The target is a DUF2969 domain-containing protein from Lactobacillaceae: MSKKDKSISVTLNETKVNDQTVTEVLIGKQIIGQVIQNGDRYEAEMMSDNQPFAHSKSFDESLQEVLSAYHLHKG

The starting antibody Fv, numbered sequentially along each chain, is: VH: EVQLVQSGAEVKKPGESLKISCKGSGYTSINIWMGWVRQMPGKGLEWMGIILMGYNAIRYSPSFQGQVTISADKSITTAYLQWSSLKASDTAMYYCARSRKGRTKFYWGQGTLVTVSS VL: DIVMTQTPLSSPVTLGQPASISCRSSQSLLESGGDNKLSWLQQRPGQPPRLLIYDASNRFSGVPDRFSGSGAGTDFTLKISRVEAEDVGVYYCMQTLRLSSTFGGGTKVEIK

This is the structural model for those sequences.
């Protein structure tokens, strides 16, 4: 009876790694992606790929790329 | 015009639970941010946390992590702030603040006064 | 977390004279896209906060032009060119750079 369901909340955690601001996107304890500030841009990265797949000068846009890529939106 | 309507004032005893609401009108965007702010009597403003409502993505301020629950019903554009066990020190005015395009232009609700006393 | 420091704590002002409020942040509020993510709020007695200025210098819709914001990086200023009776209240700066926003301690403007 392991099928836990999903009243799914996504948690956002802000931290610094090597003086770069990193916003982690989590479901439960698992990081599913992150947004990294790198110079004049924010890079969106899925944890499964460990590589940036999008970037923007806007933090909110880069965050939305991670959230949208994970298919968490409910329009 | 954007309108935010918060639920009415509450008088509670310590240990009781409470869920207050903030309902926005006139919007259809999945990218709406809703923040919660505490103002203790005679004090300044304190950010409690924020939710990106269409994605149910939440960031709590560190001092409020584990103290409250922020949630949303994105189909009716209502956000909630919830305590499982109120303390007298939770007596305060609580505001919601909404921004429809990024976190730039926040509109503020009218406030919900919560009084917790024995 | 970003600490916001406002000065003065209280600003008694003669009606019709200017007022100036300073806000300093512990980190730069300049976002990668070029905007300084600082807002100014007004809270009149007994009322909720309202937005006056966003992104350091942009006046929000319906805000009188006697209110102006300036500054960049870590130093920001709100000016009221001619204080009116309706301007009595507490003014807060607010950084919106981080998801965990923070406020200054507030500046009370009052007529002397």
């Amino acid at each position: 009876m392991s099928k836990k369901d999903k009243s799914i909340s996504v948690t956002l955690n802000e931290t610094k790694v090597n003086d770069q601001t990193v916003t982690e996107v989590l479901i439960g304890k698992q990081i599913i992606g992150q947004v990294i500030q790198n110079g004049d841009r924010y890079e969106a990265e899925m944890m499964s790929d460990n590589q940036p797949f999008a970037h923007s000068k806007s933090f909110d846009e880069s965050l939305q790329e991670v959230l949208s890529a994970y298919h968490l939106h409910k329009g | 015009e954007v309108q935010l309507v918060q639920s009415g004032a509450e008088v509670k005893k310590p240990g009781e639970s409470l869920k207050i609401s903030c309902k926005g009108s006139g919007y259809t965007s999945i990218n709406i941010w809703m923040g919660w702010v505490r103002q203790m009597p005679g004090k300044g403003l304190e950010w409690m946390g924020i939710i990106l409502m269409g994605y149910n993505a939440i960031r709590y301020s560190p001092s409020f992590q584990g103290q409250v629950t922020i949630s949303a019903d994105k189909s009716i554009t209502t956000a909630y702030l919830q305590w499982s066990s109120l303390k007298a020190s939770d007596t305060a005015m609580y505001y919601c603040a909404r921004s429809r395009k990024g976190r730039t232009k926040f509109y503020w609700g009218q406030g919900t006064l919560v009084t917790v006393s024995s | 977390d970003i600490v916001m420091t406002q000065t003065p704590l209280s600003s008694p002002v003669t009606l019709g004279q200017p007022a100036s409020i300073s806000c300093r942040s512990s980190q730069s509020l300049l976002e990668s896209g070029g905007d300084n993510k600082l807002s100014w709020l007004q809270q009149r007695p007994g009322q909720p906060p309202r937005l006056l200025i966003y992104d350091a210098s942009n006046r929000f819709s319906g805000v009188p032009d006697r209110f102006s914001g300036s500054g960049a990086g870590t130093d920001f200023t709100l000016k009221i060119s001619r204080v009116e009776a309706e301007d009595v209240g507490v003014y807060y700066c607010m950084q919106t750079l981080r998801l965990s926003s923070t406020f200054g301690g507030g500046t009370k403007v009052e007529i002397k």

All structures here, and all verdicts on whether binding rises, falls or holds, are computed rather than measured.

What would you expect from light-chain S32G, in CDR-L1? Expect stronger binding, probably. Light-chain Ser32 hydrogen-bonds to the target's Gln37 and Gly39 backbone and rests against its Asp40, Arg41 and Tyr42, whereas glycine only grazes target Asp40 and Lys57. Lost contacts hardly explain a gain, but glycine's flexibility may let the loop settle more comfortably. This mutant becomes the working design.

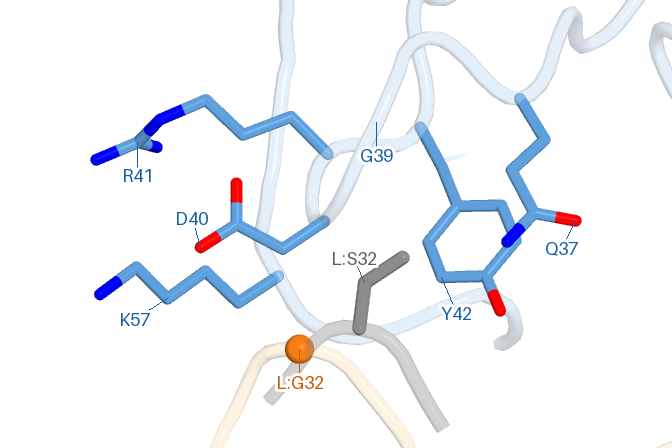
Light-chain S32G, with the old side chain gray, the new one orange and target residues, including Gln37, Asp40 and Tyr42, blue. These views use one predicted model apiece and draw its polar contacts as dashes; the text follows the consensus of the predictions, so the two can differ.

Does heavy-chain R103K together with light-chain L99V weaken or strengthen the predicted association? It weakens it greatly. In CDR-H3, heavy-chain Arg103 forms a salt bridge with target Asp60, while in CDR-L3, light-chain Leu99 lies against target Leu12, Glu14 and Phe59. The mutant cannot be placed reliably on the target, and we cannot divide the blame between its replacements.

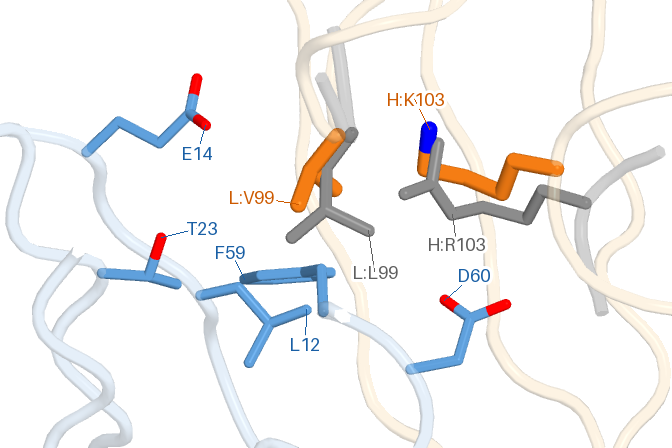
Light-chain L99V and heavy-chain R103K, with target Leu12, Glu14, Phe59 and Asp60.

If we make heavy-chain I58T, in CDR-H2, do we lose affinity? No, predicted affinity is kept. Both residues pair their backbone with that of target Val10 and Leu12, in a strand, and such pairing probably asks little of the side chain. Threonine adds a hydrogen bond to the target's Val10 backbone without clear benefit, so isoleucine stays.

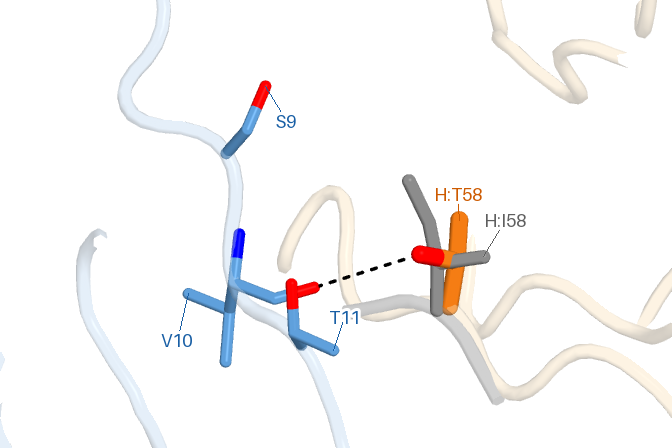
Heavy-chain I58T beside target Ser9, Val10 and Thr11.

What should happen with heavy-chain F106W, in CDR-H3? Expect roughly unchanged binding. Neither ring touches the target steadily. Elsewhere, backbone hydrogen bonds from heavy-chain Arg103 to target Asp60 and from light-chain Gly33 to target Lys57 disappear at no evident cost. The replacement is not kept.

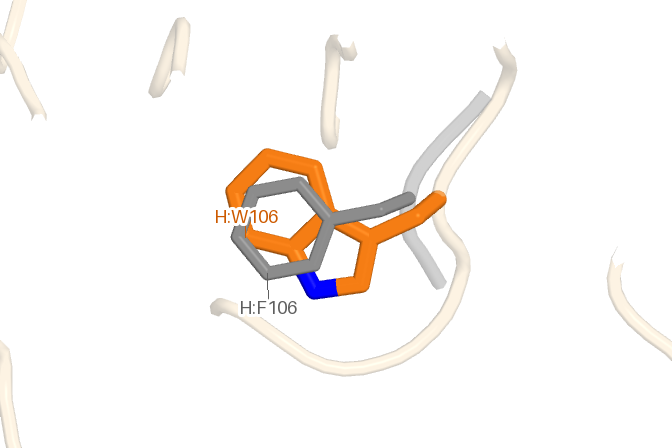
Heavy-chain F106W, with no target residue near enough to draw.

Does light-chain L97V, in CDR-L3, loosen or tighten the modelled complex? It does neither. Leucine merely brushes target Tyr42, and the shorter valine has no lasting contact, so there seems to be little to lose. The working design retains leucine.

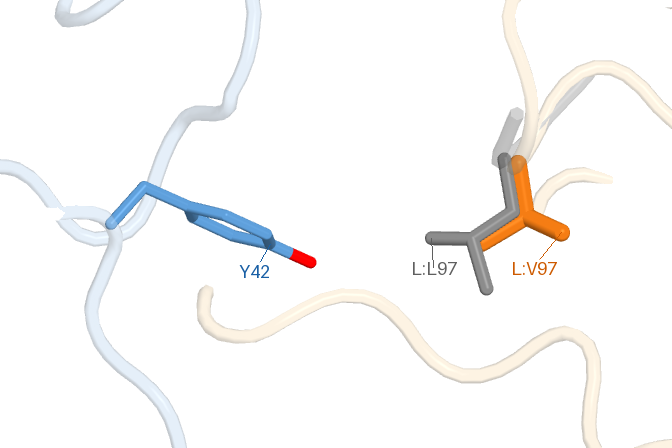
Light-chain L97V near target Tyr42.

If we combine light-chain G33T and K37R, both in CDR-L1, do we lose affinity? No, we are predicted to gain it. Light-chain Gly33 has offered a backbone hydrogen bond to target Lys57; threonine instead supplies a side chain that sits against the target's Lys57 and Ser58. Neither lysine nor arginine at light-chain position 37 makes steady contact. The new packing is a plausible cause, but neither replacement is tested alone. Both enter the working design.

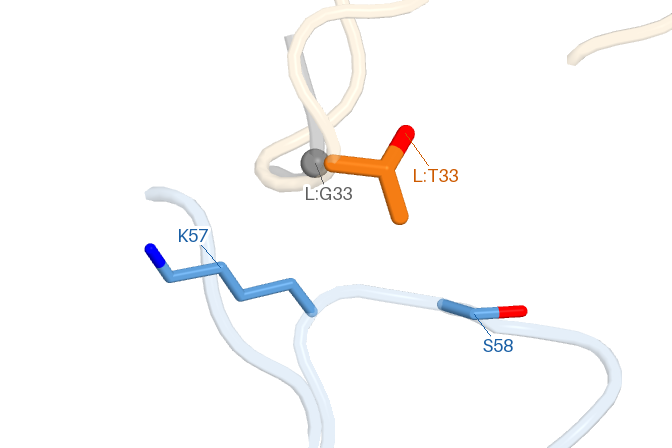
Light-chain G33T with target Lys57 and Ser58.

What would you expect from light-chain E31F and G32K in the same loop? Expect far weaker binding. Light-chain Glu31 leans on target Tyr42 and Ser58 and hydrogen-bonds to the target's Phe59 backbone, while light-chain Gly32 skims target Asp40 and Lys57. No dependable bound arrangement emerges for the mutant. Phenylalanine cannot make glutamate's hydrogen bond, and lysine adds bulk where removing a side chain helped, so either could be responsible.

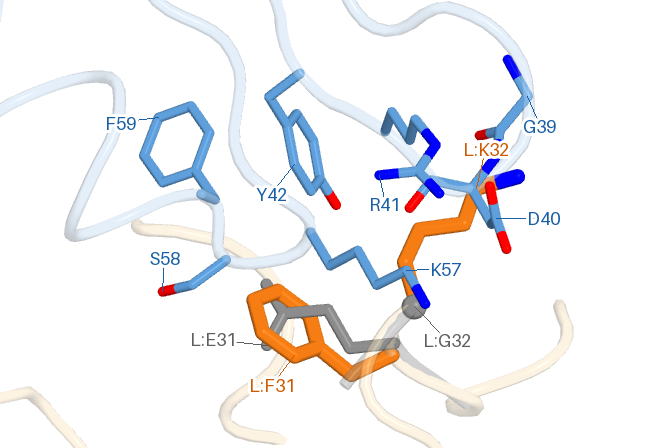
Light-chain E31F and G32K laid onto the working design's pose, with target Asp40, Tyr42, Lys57, Ser58 and Phe59.

Does pairing heavy-chain M53Q with N56M, in CDR-H2, weaken or strengthen the association? Neither, by prediction. Heavy-chain position 53 has no steady target contact before or after. At heavy-chain position 56, methionine gives up asparagine's hydrogen bond to the target's Ile8 backbone but preserves the backbone pairing with target Val10, which may be the more important link. Neither replacement is carried forward.

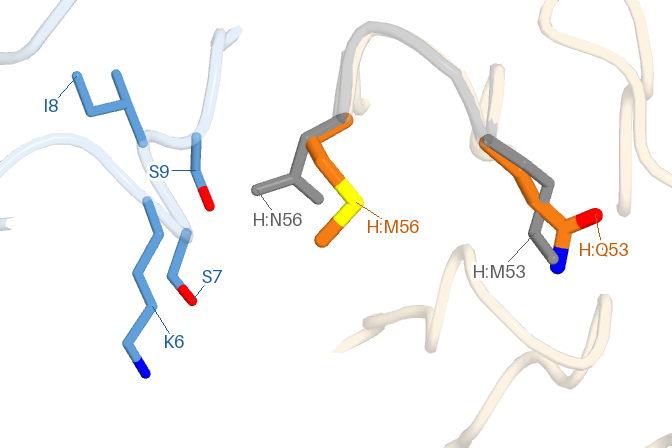
Heavy-chain N56M and M53Q, with target Lys6, Ser7, Ile8 and Ser9.

If we make heavy-chain R103K alone, do we lose affinity? Yes, predicted affinity falls. Lysine keeps the backbone hydrogen bond to target Asp60 and touches target Phe59, but the salt bridge is gone. Contacts shift elsewhere too, including loss of the bridge between light-chain Arg98 and target Glu14. Positive charge alone seems insufficient; arginine's reach and broad guanidinium group probably suit this aspartate better. The larger loss alongside light-chain L99V suggests that valine also did harm, although the working design has since changed.

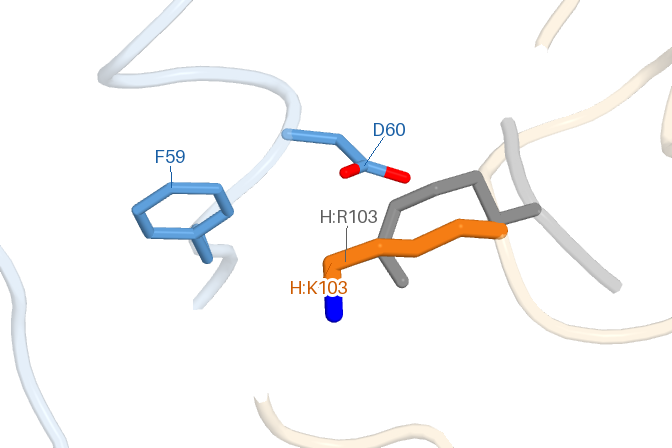
Heavy-chain R103K with target Phe59 and Asp60.

What would you expect from heavy-chain R59K, in CDR-H2? Expect about the same binding. Arginine lies against target Leu12 and hydrogen-bonds to its backbone. Lysine loses that bond but stretches along target Leu12, Asn13 and Glu14, which may compensate. Arginine remains in the working design.

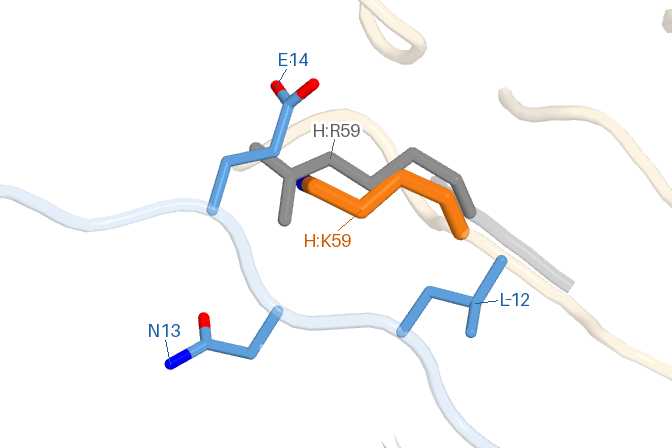
Heavy-chain R59K with target Leu12, Asn13 and Glu14.

Does light-chain L99F weaken or strengthen the predicted association? It weakens it sharply. Leucine sits on a hydrophobic patch formed by target Leu12 and Phe59. Phenylalanine touches both and also target Thr23, while light-chain Glu31 loses contact with target Ser58. The contacts alone do not explain so large a drop, but the rigid ring may fit the space poorly.

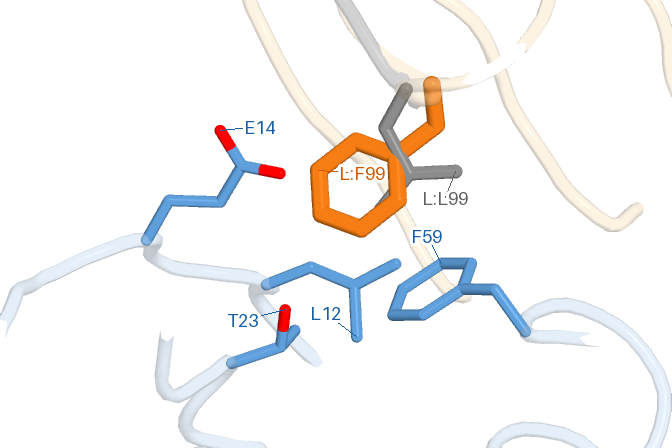
Light-chain L99F with target Leu12, Glu14, Thr23 and Phe59.

If we make light-chain L99Y, do we lose affinity? Yes, computed affinity falls steeply. Leucine's seat on target Leu12 and Phe59 gives way to a complex too uncertain to interpret. Tyrosine brings a ring and a hydroxyl that is costly to bury; since phenylalanine also fares badly, size and shape are the likelier problem. Leucine stays.

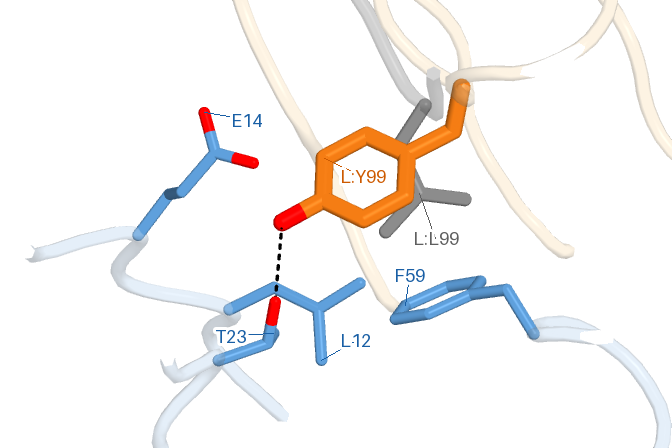
Light-chain L99Y with target Leu12, Glu14, Thr23 and Phe59.

What should we expect of heavy-chain N56S? Weaker binding is the prediction. Serine keeps the backbone pairing with target Val10 and loses the hydrogen bond to target Ile8. Yet the methionine mutant loses that bond without penalty, so it is unlikely to be the whole explanation. Here the neighbours also let go: heavy-chain Tyr55 of target Ser68, heavy-chain Ala57 of target Leu67, and heavy-chain Arg59 of the target's Leu12 backbone. Serine may unsettle CDR-H2 more broadly.

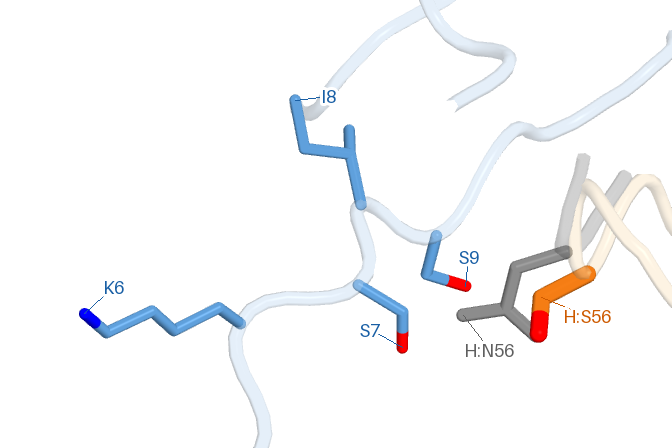
Heavy-chain N56S with target Lys6, Ser7, Ile8 and Ser9.

Does heavy-chain I32D, in CDR-H1, weaken or strengthen the modelled association? It strengthens it. Neither residue contacts the target steadily, so the effect appears indirect. Target Gln64, on a helix, gains hydrogen bonds with the heavy-chain Ile30 backbone and with heavy-chain Asn31 and Tyr55, although some packing against target Leu67 and Ser68 is lost. Aspartate may reposition the surrounding loops toward that glutamine. It joins the working design.

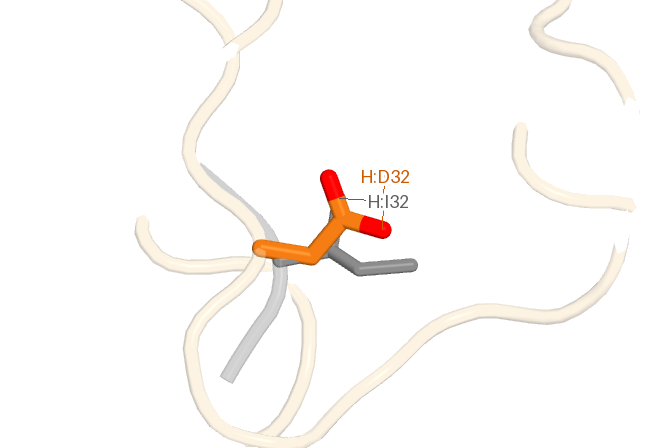
Heavy-chain I32D, with no target residue close enough to show.

If we make heavy-chain A57M, in CDR-H2, do we lose affinity? Yes, the predicted loss is large. Alanine nestles against target Val10 and Leu12, and methionine also reaches target Leu63 and Leu67. However, heavy-chain Ile30 and Tyr55 lose their hydrogen bonds to target Gln64, and heavy-chain Asn56 its bond to target Ile8. The longer side chain may act as a wedge, displacing its neighbours even though its chemistry matches the patch.

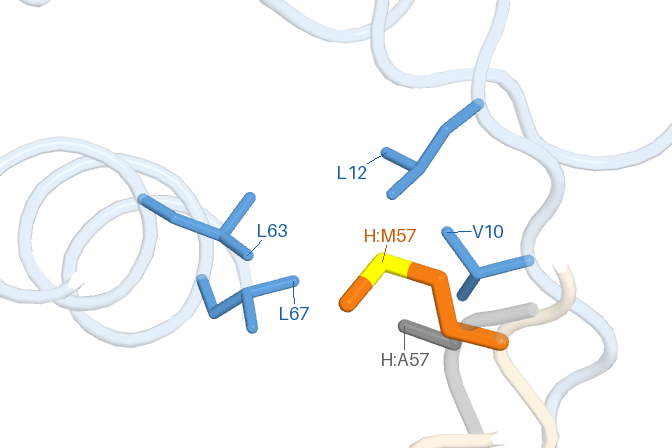
Heavy-chain A57M with target Val10, Leu12, Leu63 and Leu67.

What would you expect from heavy-chain Y55W, also in CDR-H2? Expect weaker binding. Tyrosine hydrogen-bonds to target Gln64 and lies along the helix at target Leu67 and His71. Tryptophan preserves all this and adds target Ser68. Farther away, among other shifts, light-chain Glu31 and Gly32 lose hydrogen bonds to target Tyr42 and Asp40, respectively. The local contacts do not explain the result; perhaps the larger ring tilts the binder.

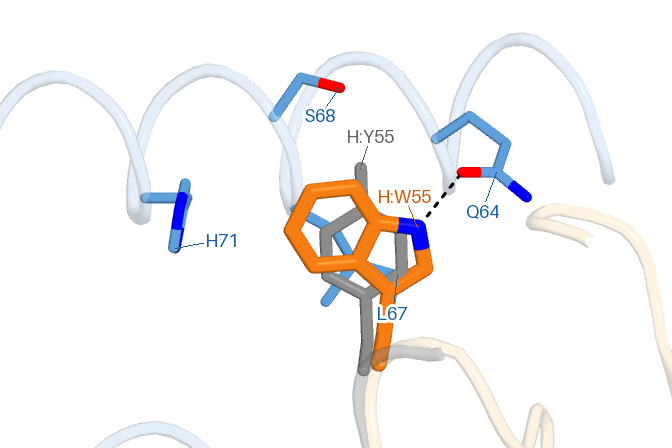
Heavy-chain Y55W with target Gln64, Leu67, Ser68 and His71.

Does heavy-chain Y55L combined with heavy-chain R103H weaken or strengthen the predicted association? It weakens it severely. Leucine still touches target Leu67 and His71 but lacks tyrosine's hydrogen bond to target Gln64. Histidine contacts target Phe59 and hydrogen-bonds to target Asp60, but, being mostly neutral, does not reproduce arginine's salt bridge. Either loss could matter, and the working design is unchanged.

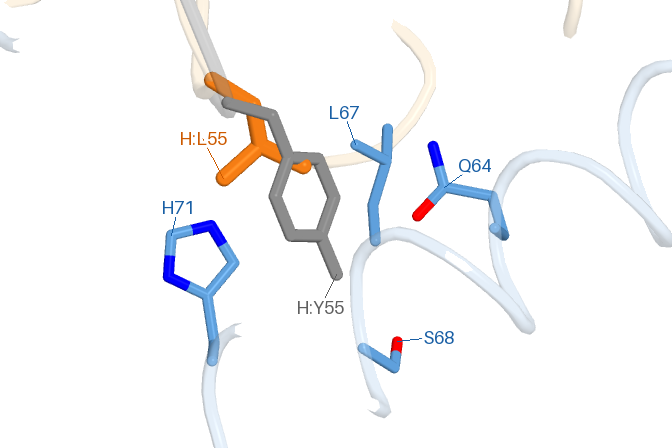
Heavy-chain Y55L with target Gln64, Leu67, Ser68 and His71.

If we make heavy-chain R59Y and light-chain R37S, do we lose affinity? No, predicted affinity holds. Tyrosine covers target Leu12 and Glu14 as arginine does, without the hydrogen bonds to target Leu12 and Asn13. Serine removes only a glancing contact with target Ser58. New hydrogen bonds from light-chain Leu99 and Ser100 to target Glu14 may offset these losses and others at target Gln64. Neither replacement is kept.

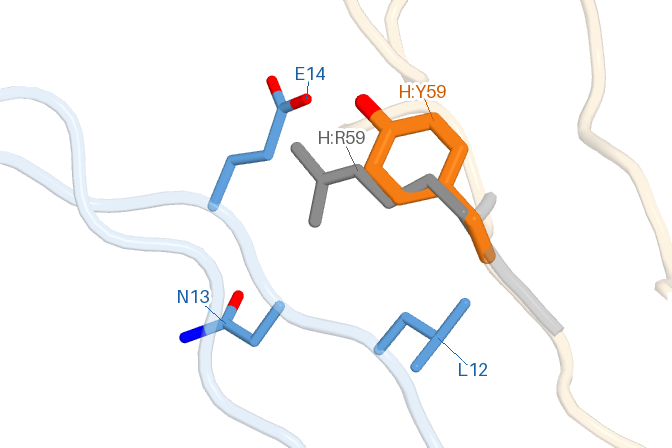
Heavy-chain R59Y with target Leu12, Asn13 and Glu14.

The best design overall carries heavy-chain I32D and light-chain S32G, G33T and K37R. Its interface is modelled with confidence, and it is predicted to bind far better than the start: VH: EVQLVQSGAEVKKPGESLKISCKGSGYTSINDWMGWVRQMPGKGLEWMGIILMGYNAIRYSPSFQGQVTISADKSITTAYLQWSSLKASDTAMYYCARSRKGRTKFYWGQGTLVTVSS VL: DIVMTQTPLSSPVTLGQPASISCRSSQSLLEGTGDNRLSWLQQRPGQPPRLLIYDASNRFSGVPDRFSGSGAGTDFTLKISRVEAEDVGVYYCMQTLRLSSTFGGGTKVEIK

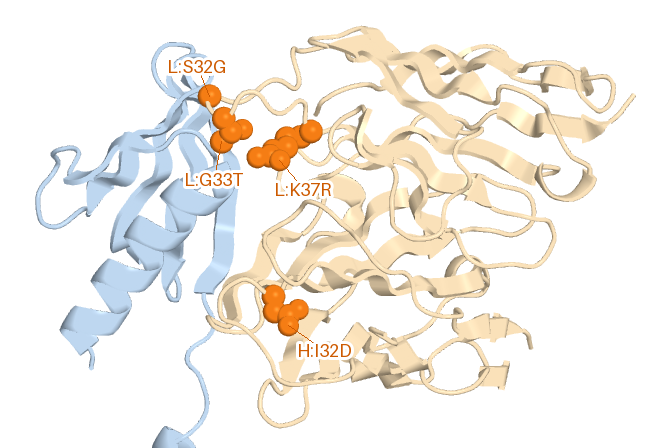
The whole final complex, with the target pale blue, the binder pale orange and side chains that differ from the start as orange spheres.

So what does this target want from a binder? Along its strand at Val10 and Leu12, the predictions favor backbone pairing with heavy-chain positions 56 and 58, with a small alanine between them. Asparagine is preferred to serine at heavy-chain 56, while heavy-chain 58 accepts isoleucine or threonine, and heavy-chain 59 appears to accept arginine, lysine or tyrosine. On the target's helix, they favor heavy-chain Arg103 for the salt bridge to target Asp60, and heavy-chain Tyr55 for both packing and a hydrogen bond to target Gln64, apparently helped indirectly by heavy-chain Asp32.

In the light chain, the predictions favor Leu99 against target Leu12 and Phe59, and a CDR-L1 that keeps Glu31 and carries Gly32, with Thr33 and Arg37 taken together. They disfavor aromatic rings at light-chain 99, methionine at heavy-chain 57, tryptophan at heavy-chain 55, lysine at heavy-chain 103, and the phenylalanine and lysine pair at light-chain 31 and 32. On this surface, a larger side chain that touches more of the target is often predicted to bind less well.